A minibinder against 7,8-dihydroneopterin aldolase from Cryptobacteroides

Target sequence: MDINIEMNAAGTTDIVCGKGILELEGMEFHAFHGCLPHEKSTGNLYTVDFRAVLDMKAAALSDSLEDALDYGKVYEVICREMEVHSDLLEHLAGRIVNALAEAFPELEDFSVRVSKRRPPVRGVAAWSRVTMFHGSAPQPGQATELCTARKRHQRQAASEEGSEIGR

Starting binder sequence: QSLYDRNLQRVYKLAYKKLEEPEEVSLEDLERLVENFVEFYKSGKRHLGDELSVTDEDVEEVKRLWEEVKREMRRR

Predicted starting complex, target first:
Amino acid sequence: MDINIEMNAAGTTDIVCGKGILELEGMEFHAFHGCLPHEKSTGNLYTVDFRAVLDMKAAALSDSLEDALDYGKVYEVICREMEVHSDLLEHLAGRIVNALAEAFPELEDFSVRVSKRRPPVRGVAAWSRVTMFHGSAPQPGQATELCTARKRHQRQAASEEGSEIGR
Amino acid sequence: QSLYDRNLQRVYKLAYKKLEEPEEVSLEDLERLVENFVEFYKSGKRHLGDELSVTDEDVEEVKRLWEEVKREMRRR
Repeated sequence: MDINIEMNAAGTTDIVCGKGILELEGMEFHAFHGCLPHEKSTGNLYTVDFRAVLDMKAAALSDSLEDALDYGKVYEVICREMEVHSDLLEHLAGRIVNALAEAFPELEDFSVRVSKRRPPVRGVAAWSRVTMFHGSAPQPGQATELCTARKRHQRQAASEEGSEIGR
Repeated sequence: QSLYDRNLQRVYKLAYKKLEEPEEVSLEDLERLVENFVEFYKSGKRHLGDELSVTDEDVEEVKRLWEEVKREMRRR
């Protein structure tokens, strides 16, 4: 507490903003999402990436686990949602965002990226992927459109019958 | 029950369903499920080691069951 007072003096500290980015990336799952029958019976390999913008000043000063986001709990929430079926990646990502927002109401800004490996398209694509935002995190058409747009290589709706599949 | 245990159980369930109701499960679907599980296990084992609840013996049982299923389907 005393260190925070010294660090909060305007124009007198190098730690002007405690904001930082916390990421838990590459969480691996064998899960059974998707519209196609074989996706529901055989599943696919998925990764989930979590990215949050939060005030890290307390944890940075205290070196105390109680002052940090419990990313073990973040993982547990994501695991529970990955076990419940969704047809669409957008629906799955939305459920994960909602579950995290409820479990961590103090999180103002975070995003979740869900990636399905080798989606069932008529060609070869490494991933189909959805990134969903909560709060002031960069959203399509705002400050960071270029970052998200440049990373999209996958075809959505590659199957003419299954636009939900490509998402 | 862990994600690995749950997925192991899904492999057994589909394999036994293939033996019991062969027309309802394609051999290709079962093969894909087994391959996905083995790949998922290998990554988990590499990173989690002995903390992983599913073991190499469990995976060898899955592989033996898969070979038994293939043998049985050839006889029919």

All structures and effects on binding described here are computed predictions, not laboratory measurements.

1. Isoleucine in place of Leu33 and lysine in place of Phe40, in helix 2 of the starting binder, are expected to hurt binding greatly. Leu33 lies against target Phe32 and Thr42, and Phe40 covers target strand residues Glu28, Phe29 and His30. The mutant cannot be placed reliably, perhaps because lysine lacks the ring's broad packing surface. The starting design remains the current lead.

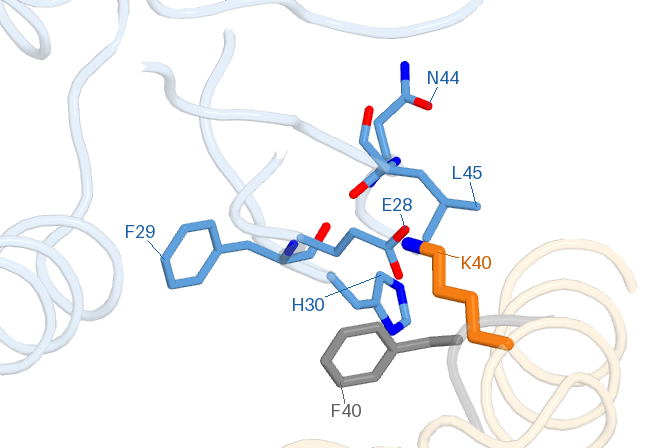
Lysine in place of Phe40, overlaid on the lead's pose by target Glu28, Phe29 and His30, with the old side chain gray, the new orange and target residues blue. Dashes in these pictures mark polar contacts in a single prediction; the text counts only contacts that most of the models share.

2. With lysine in place of Leu14, glutamate in place of Asp29 and arginine in place of Phe40, a much weaker binder is expected. Leu14, in helix 1, only grazes target Ser41, while Asp29, in helix 2, rests on target Thr42. No dependable complex emerges, and trading the Phe40 ring for a charge is again a plausible cause.

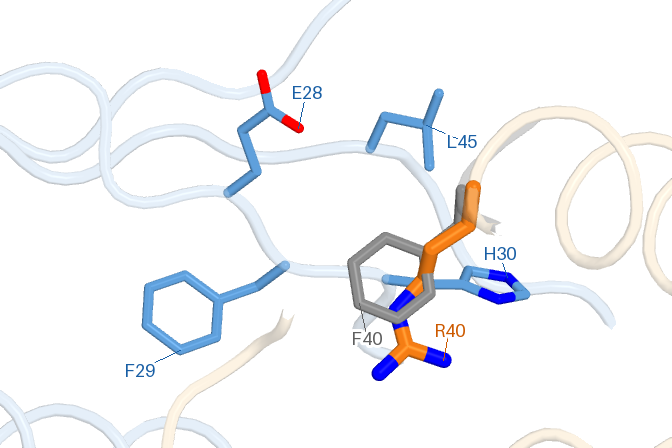
Arginine in place of Phe40, overlaid on the lead's pose near target Glu28, Phe29 and His30.

3. Isoleucine in place of Leu3, asparagine in place of Asp29 and leucine in place of Glu39 are expected to hurt. Leu3, in helix 1, meets target Phe29 and Glu83. Glu39, in helix 2, lies on target Leu45 and forms a salt bridge with target Arg117. Leucine offers that arginine no polar partner, though the mutant's position is too uncertain to assign blame.

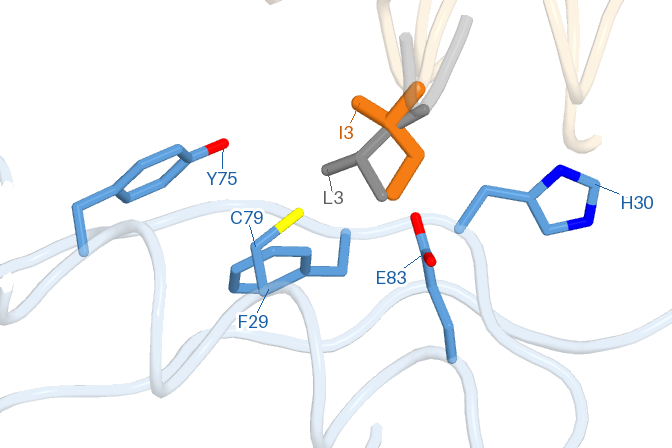
Isoleucine in place of Leu3, near target Phe29 and Glu83.

4. A mutant with lysine in place of Arg32 and methionine in place of Glu39 is expected to be a far weaker binder. Arg32, in helix 2, leans on target Thr42. The new contacts are unresolved, but lysine keeps its predecessor's charge, whereas methionine cannot hydrogen-bond to target Arg117 as glutamate can.

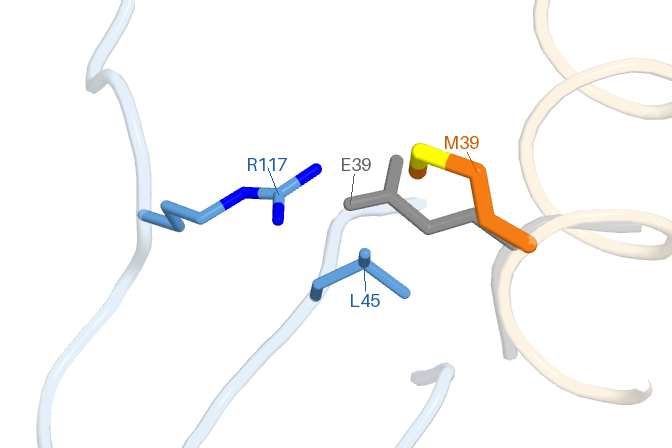
Methionine in place of Glu39, overlaid on the lead's pose beside target Leu45 and Arg117.

5. Leucine in place of Phe37, arginine in place of Glu39 and alanine in place of Ser43 are expected to hurt severely. In helix 2, Phe37 just brushes target His30, and Ser43 hydrogen-bonds to target Glu28. Alanine lacks the necessary hydroxyl and the new arginine may repel target Arg117, although no trustworthy arrangement is available to check.

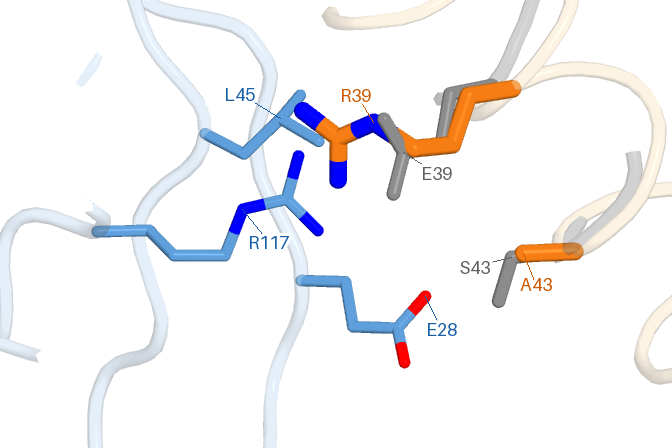
Arginine in place of Glu39 and alanine in place of Ser43, overlaid on the lead's pose near target Glu28, Leu45 and Arg117.

6. Asparagine in place of Arg10, glutamate in place of Asp29 and arginine in place of Glu72 give what is expected to be a much weaker binder. Arg10 reaches from helix 1 to target loop residue Phe32, while Glu72, in helix 3, has no lasting target contact. The mutant's placement is uncertain, possibly because asparagine is too short to cover that ring.

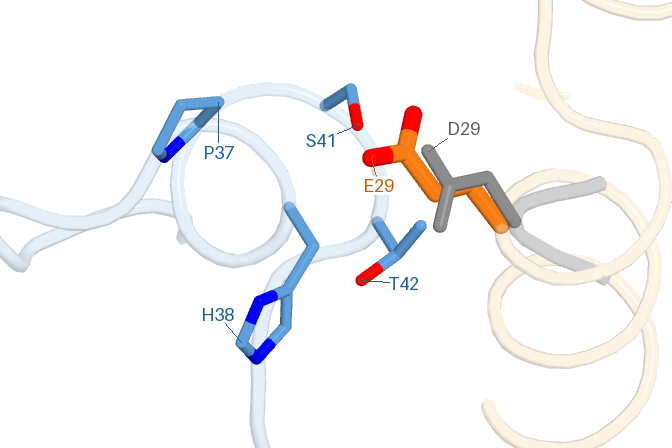
Glutamate in place of Asp29, overlaid on the lead's pose near target His38, Ser41 and Thr42.

7. Asparagine in place of both Arg32 and Ser43 is expected to hurt. No reliable complex is predicted. The first change may shorten the reach to target Thr42, and the second puts a bulkier amide where a hydroxyl meets target Glu28.

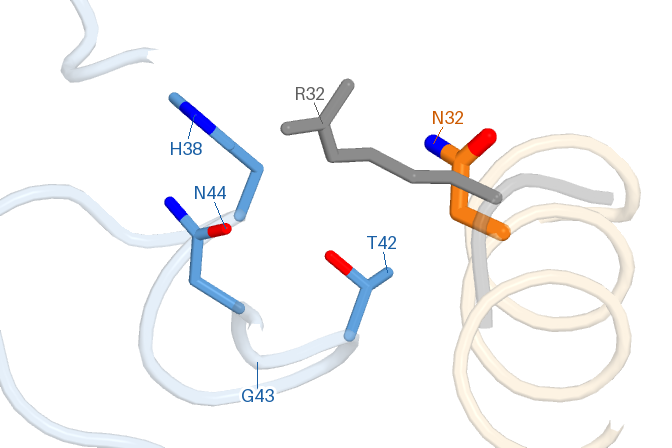
Asparagine in place of Arg32, near target His38 and Thr42.

8. With alanine in place of Arg10, proline in place of Arg32 and tryptophan in place of Phe37, the binder is expected to be far weaker. Its position is unresolved. The long side chains lying on target Phe32 and Thr42 are gone, proline may kink helix 2, and tryptophan adds bulk near target His30.

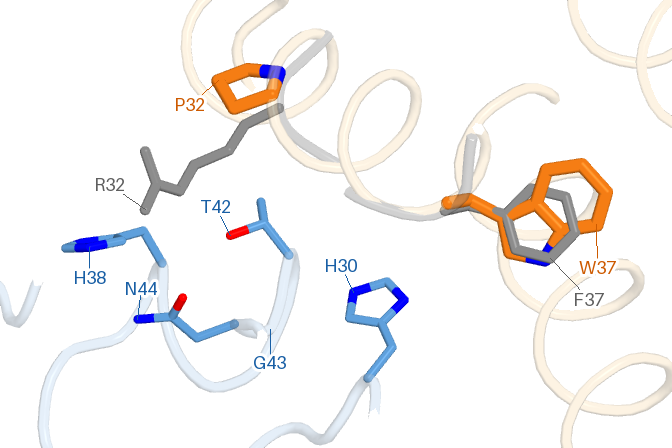
Proline in place of Arg32 and tryptophan in place of Phe37, overlaid on the lead's pose near target His30 and Thr42.

9. Histidine in place of Leu3, methionine in place of Phe40 and tyrosine in place of Ser43 are expected to hurt greatly. All three original residues touch the target's Glu28–His30 strand, and the mutant finds no convincing fit. Methionine may be a poor substitute for a flat ring, and tyrosine may crowd target Glu28.

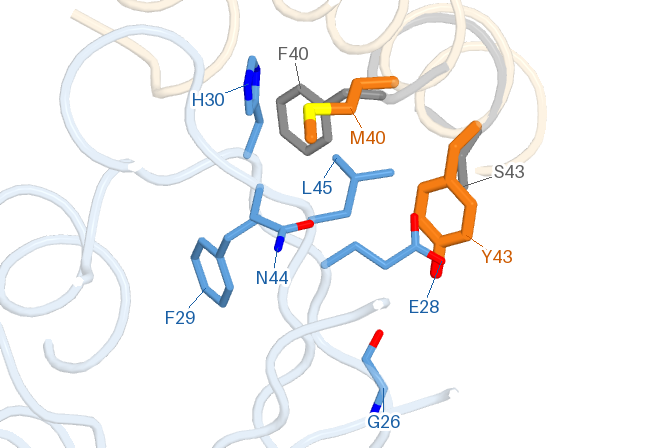
Methionine in place of Phe40 and tyrosine in place of Ser43, overlaid on the lead's pose by target Glu28, Phe29 and His30.

10. Glutamate in place of Leu33, with tyrosine in place of Phe37, is expected to make a much weaker binder. Although the mutant cannot be positioned with confidence, a charge would probably suit the site against target Phe32 and Thr42 less well than leucine does.

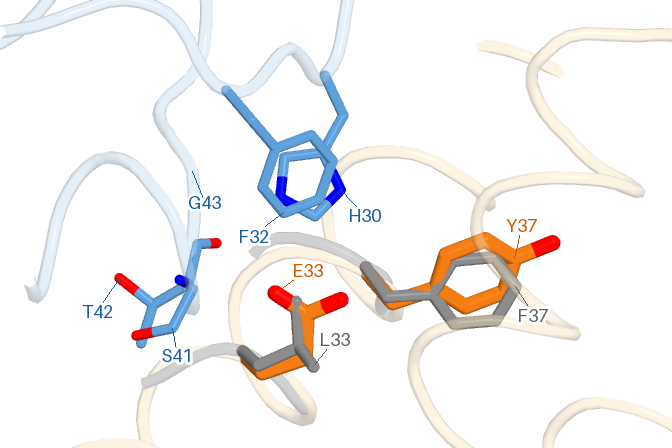
Glutamate in place of Leu33 and tyrosine in place of Phe37, overlaid on the lead's pose near target His30, Phe32 and Thr42.

11. Asparagine in place of Arg10 and lysine in place of Arg71 are expected to hurt badly. No dependable complex results. Since the helix 3 change is conservative and involves no stable target contact, the likelier cause is losing Arg10's reach to target Phe32.

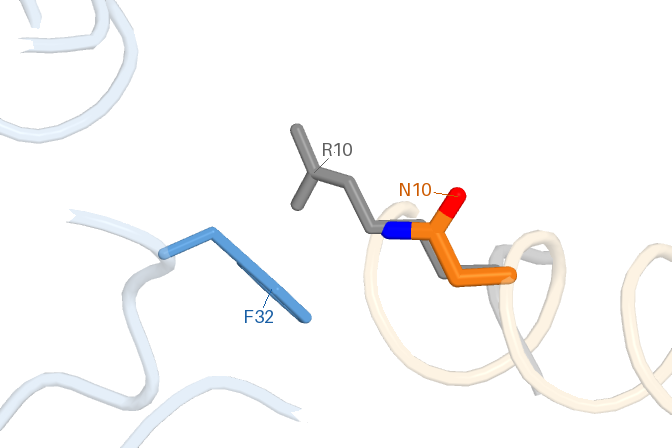
Asparagine in place of Arg10, overlaid on the lead's pose beside target Phe32.

12. Valine in place of Leu3 and tyrosine in place of Arg6 are expected to make little difference. Valine keeps target Phe29 and exchanges target Glu83 for Cys79. Tyrosine, in helix 1, gives up Arg6's salt bridge to target Glu83 but lies against that residue and Phe32. Binder Arg10 gains a hydrogen bond to the backbone of target Lys40. Gains and losses apparently balance, and the current lead stands.

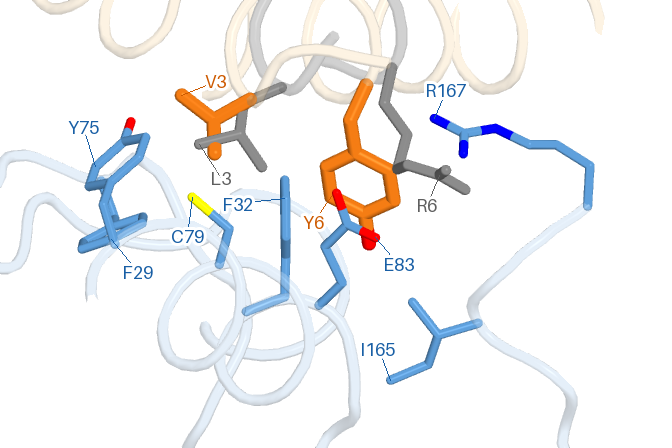
Valine in place of Leu3 and tyrosine in place of Arg6, among target Phe29, Phe32, Cys79 and Glu83.

13. With glutamate in place of Asp29 and glutamine in place of Arg32, binding is expected to be essentially unchanged. Both still rest on target Thr42, and the longer glutamate adds a hydrogen bond to target Ser41. The changes are not kept, but they suggest that Glu29 was not the main problem in mutants 2 and 6.

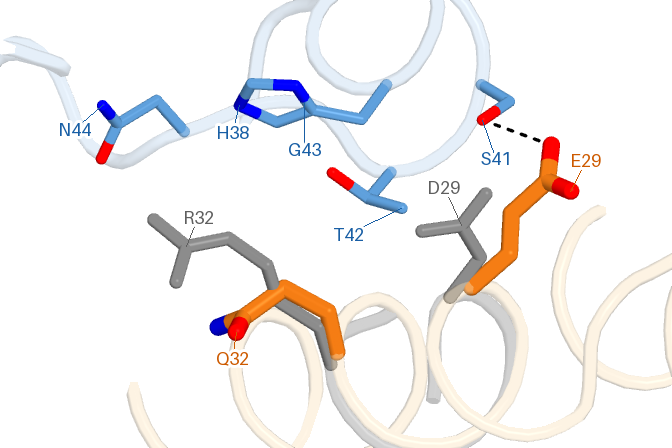
Glutamate in place of Asp29 and glutamine in place of Arg32, beside target Ser41 and Thr42.

14. Valine in place of Asn7 and serine in place of Leu14 are expected to hurt greatly. Asn7, in helix 1, hydrogen-bonds to the backbone and side chain of target His30, which valine's side chain cannot do. That loss may explain why no reliable fit is found, since Leu14 only skims target Ser41.

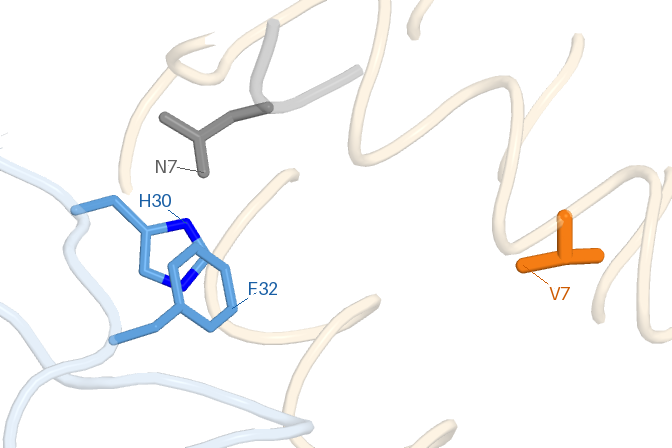
Valine in place of Asn7, overlaid on the lead's pose near target His30 and Phe32.

15. Methionine in place of Leu3 and lysine in place of Arg6 are expected to yield a much stronger binder. Methionine keeps target Phe29 and trades target Glu83 for His30, while lysine retains the salt bridge to Glu83 without packing against it. Binder Asn7 shifts its packing from target His30 to Phe32, and binder Phe40 leaves target Glu28. Flexible methionine may fit the strand better, but neither change is tested alone. This mutant becomes the current lead.

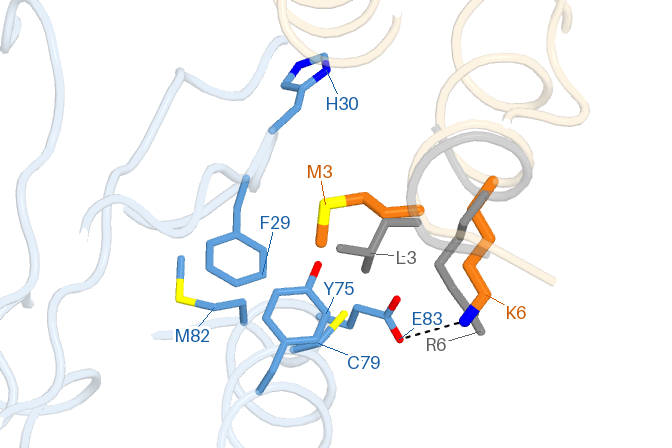
Methionine in place of Leu3 and lysine in place of Arg6, near target Phe29, His30 and Glu83.

16. Arginine in place of Glu51 and leucine in place of Trp66 are expected to help. Neither position, in a binder loop and helix 3 respectively, touches the target consistently before or after, so contacts do not explain the gain. Both changes join the current lead.

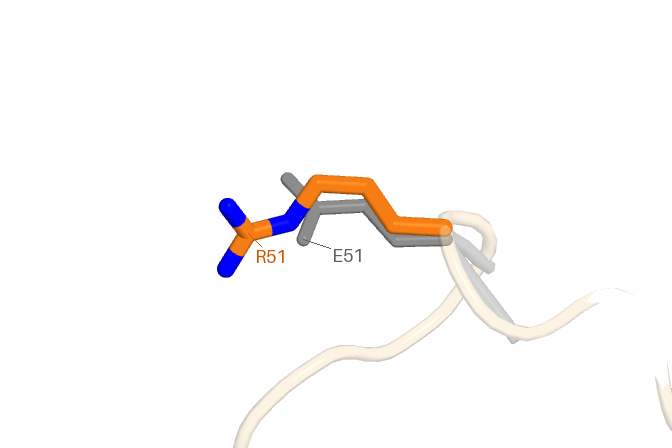
Arginine in place of Glu51, with no target residue close enough to show.

17. With glutamate in place of Gln9, isoleucine in place of Tyr16 and glutamate in place of Lys42, a stronger binder is expected. These positions in helices 1 and 2 make no steady target contact in either design, yet the binder shifts on the target. Its Met3 moves from target Phe29 and His30 to Tyr75, Glu76 and Cys79 on a target helix, and its Lys6 loses the salt bridge to target Glu83. The benefit is presumably indirect, and all three changes enter the current lead.

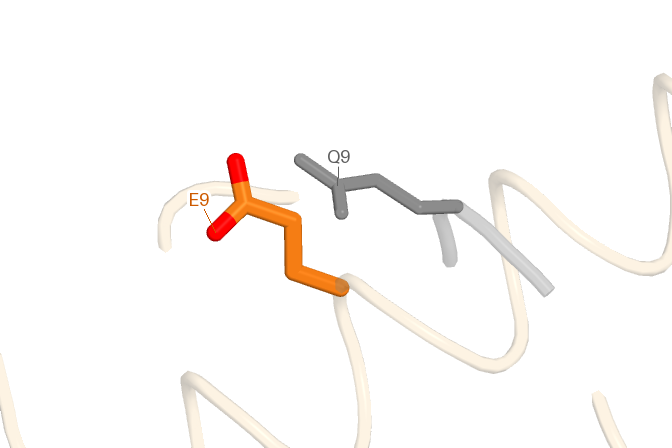
Glutamate in place of Gln9, with the old binder overlaid on the new pose and no target residue close enough to show.

18. Leucine in place of Glu35 and glutamine in place of Glu39 are expected to have little effect. Leucine, in helix 2, keeps Glu35's packing against target Arg118 but loses its salt bridge. Glutamine gives up Glu39's contact with target Leu45 and its salt bridges to target Arg117 and Arg118, instead hydrogen-bonding to Arg118. These charge pairs thus seem dispensable in this arrangement. The current lead is retained.

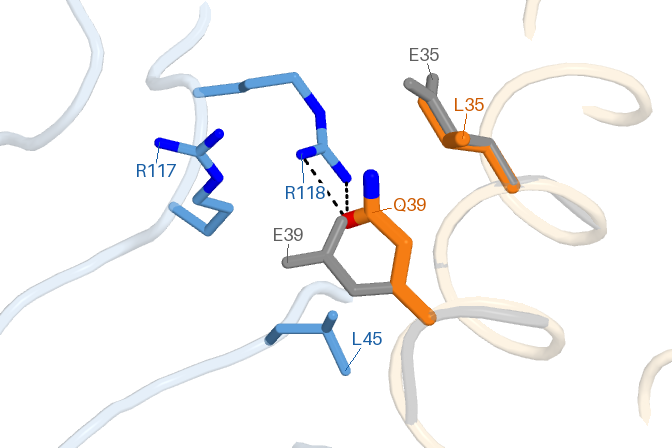
Leucine in place of Glu35 and glutamine in place of Glu39, near target Leu45, Arg117 and Arg118.

The best design is mutant 17, which also carries the changes of mutants 15 and 16. It is expected to be a far stronger binder than the starting design, and its interface is predicted with confidence.

Final binder sequence: QSMYDKNLERVYKLAIKKLEEPEEVSLEDLERLVENFVEFYESGKRHLGDRLSVTDEDVEEVKRLLEEVKREMRRR

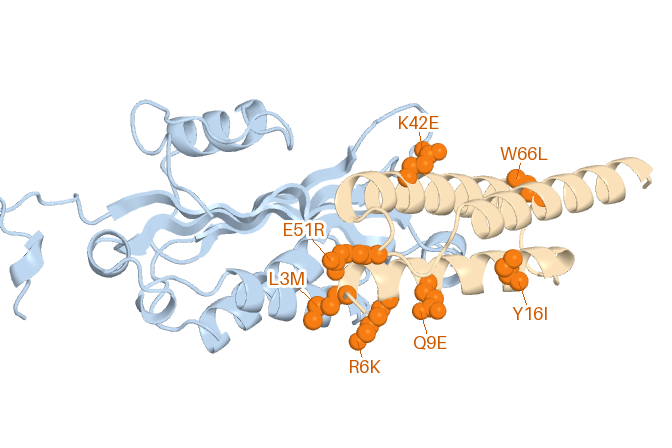
The final complex, with the target pale blue, the binder pale orange and side chains that differ from the start as orange spheres.

The predictions favor a binder whose first two helices cover the target's Glu28–His30 strand with mixed hydrophobic and polar side chains. Binder Phe40 supplies a ring against that strand and target Leu45. Binder Asn7 hydrogen-bonds to the backbone of target His30, with binder Val11 packed alongside, and the hydroxyls of binder Tyr4 and Ser43 suit target Glu28.

Around this center, the models favor flexible, hydrophobic Met3 against target Tyr75, Glu76 and Cys79, and long, basic Arg10 opposite target Glu83. Binder Leu14 covers target Phe32 and Thr42, with binder Leu33 also on Thr42. Binder Asp29 and Arg32 meet target His38, and binder Asn36 hydrogen-bonds to target Asn44 and Arg118. Binder Glu35 and Glu39 complement the target's Arg117–Arg118 patch, although leucine and glutamine there are tolerated together.

The predictions discourage replacing binder Phe40, Leu33 or Ser43, shortening Arg10, making position 7 nonpolar, putting a hydrophobic or basic residue at position 39, or placing proline in helix 2. Each caution is an inference, because every mutant combines several changes.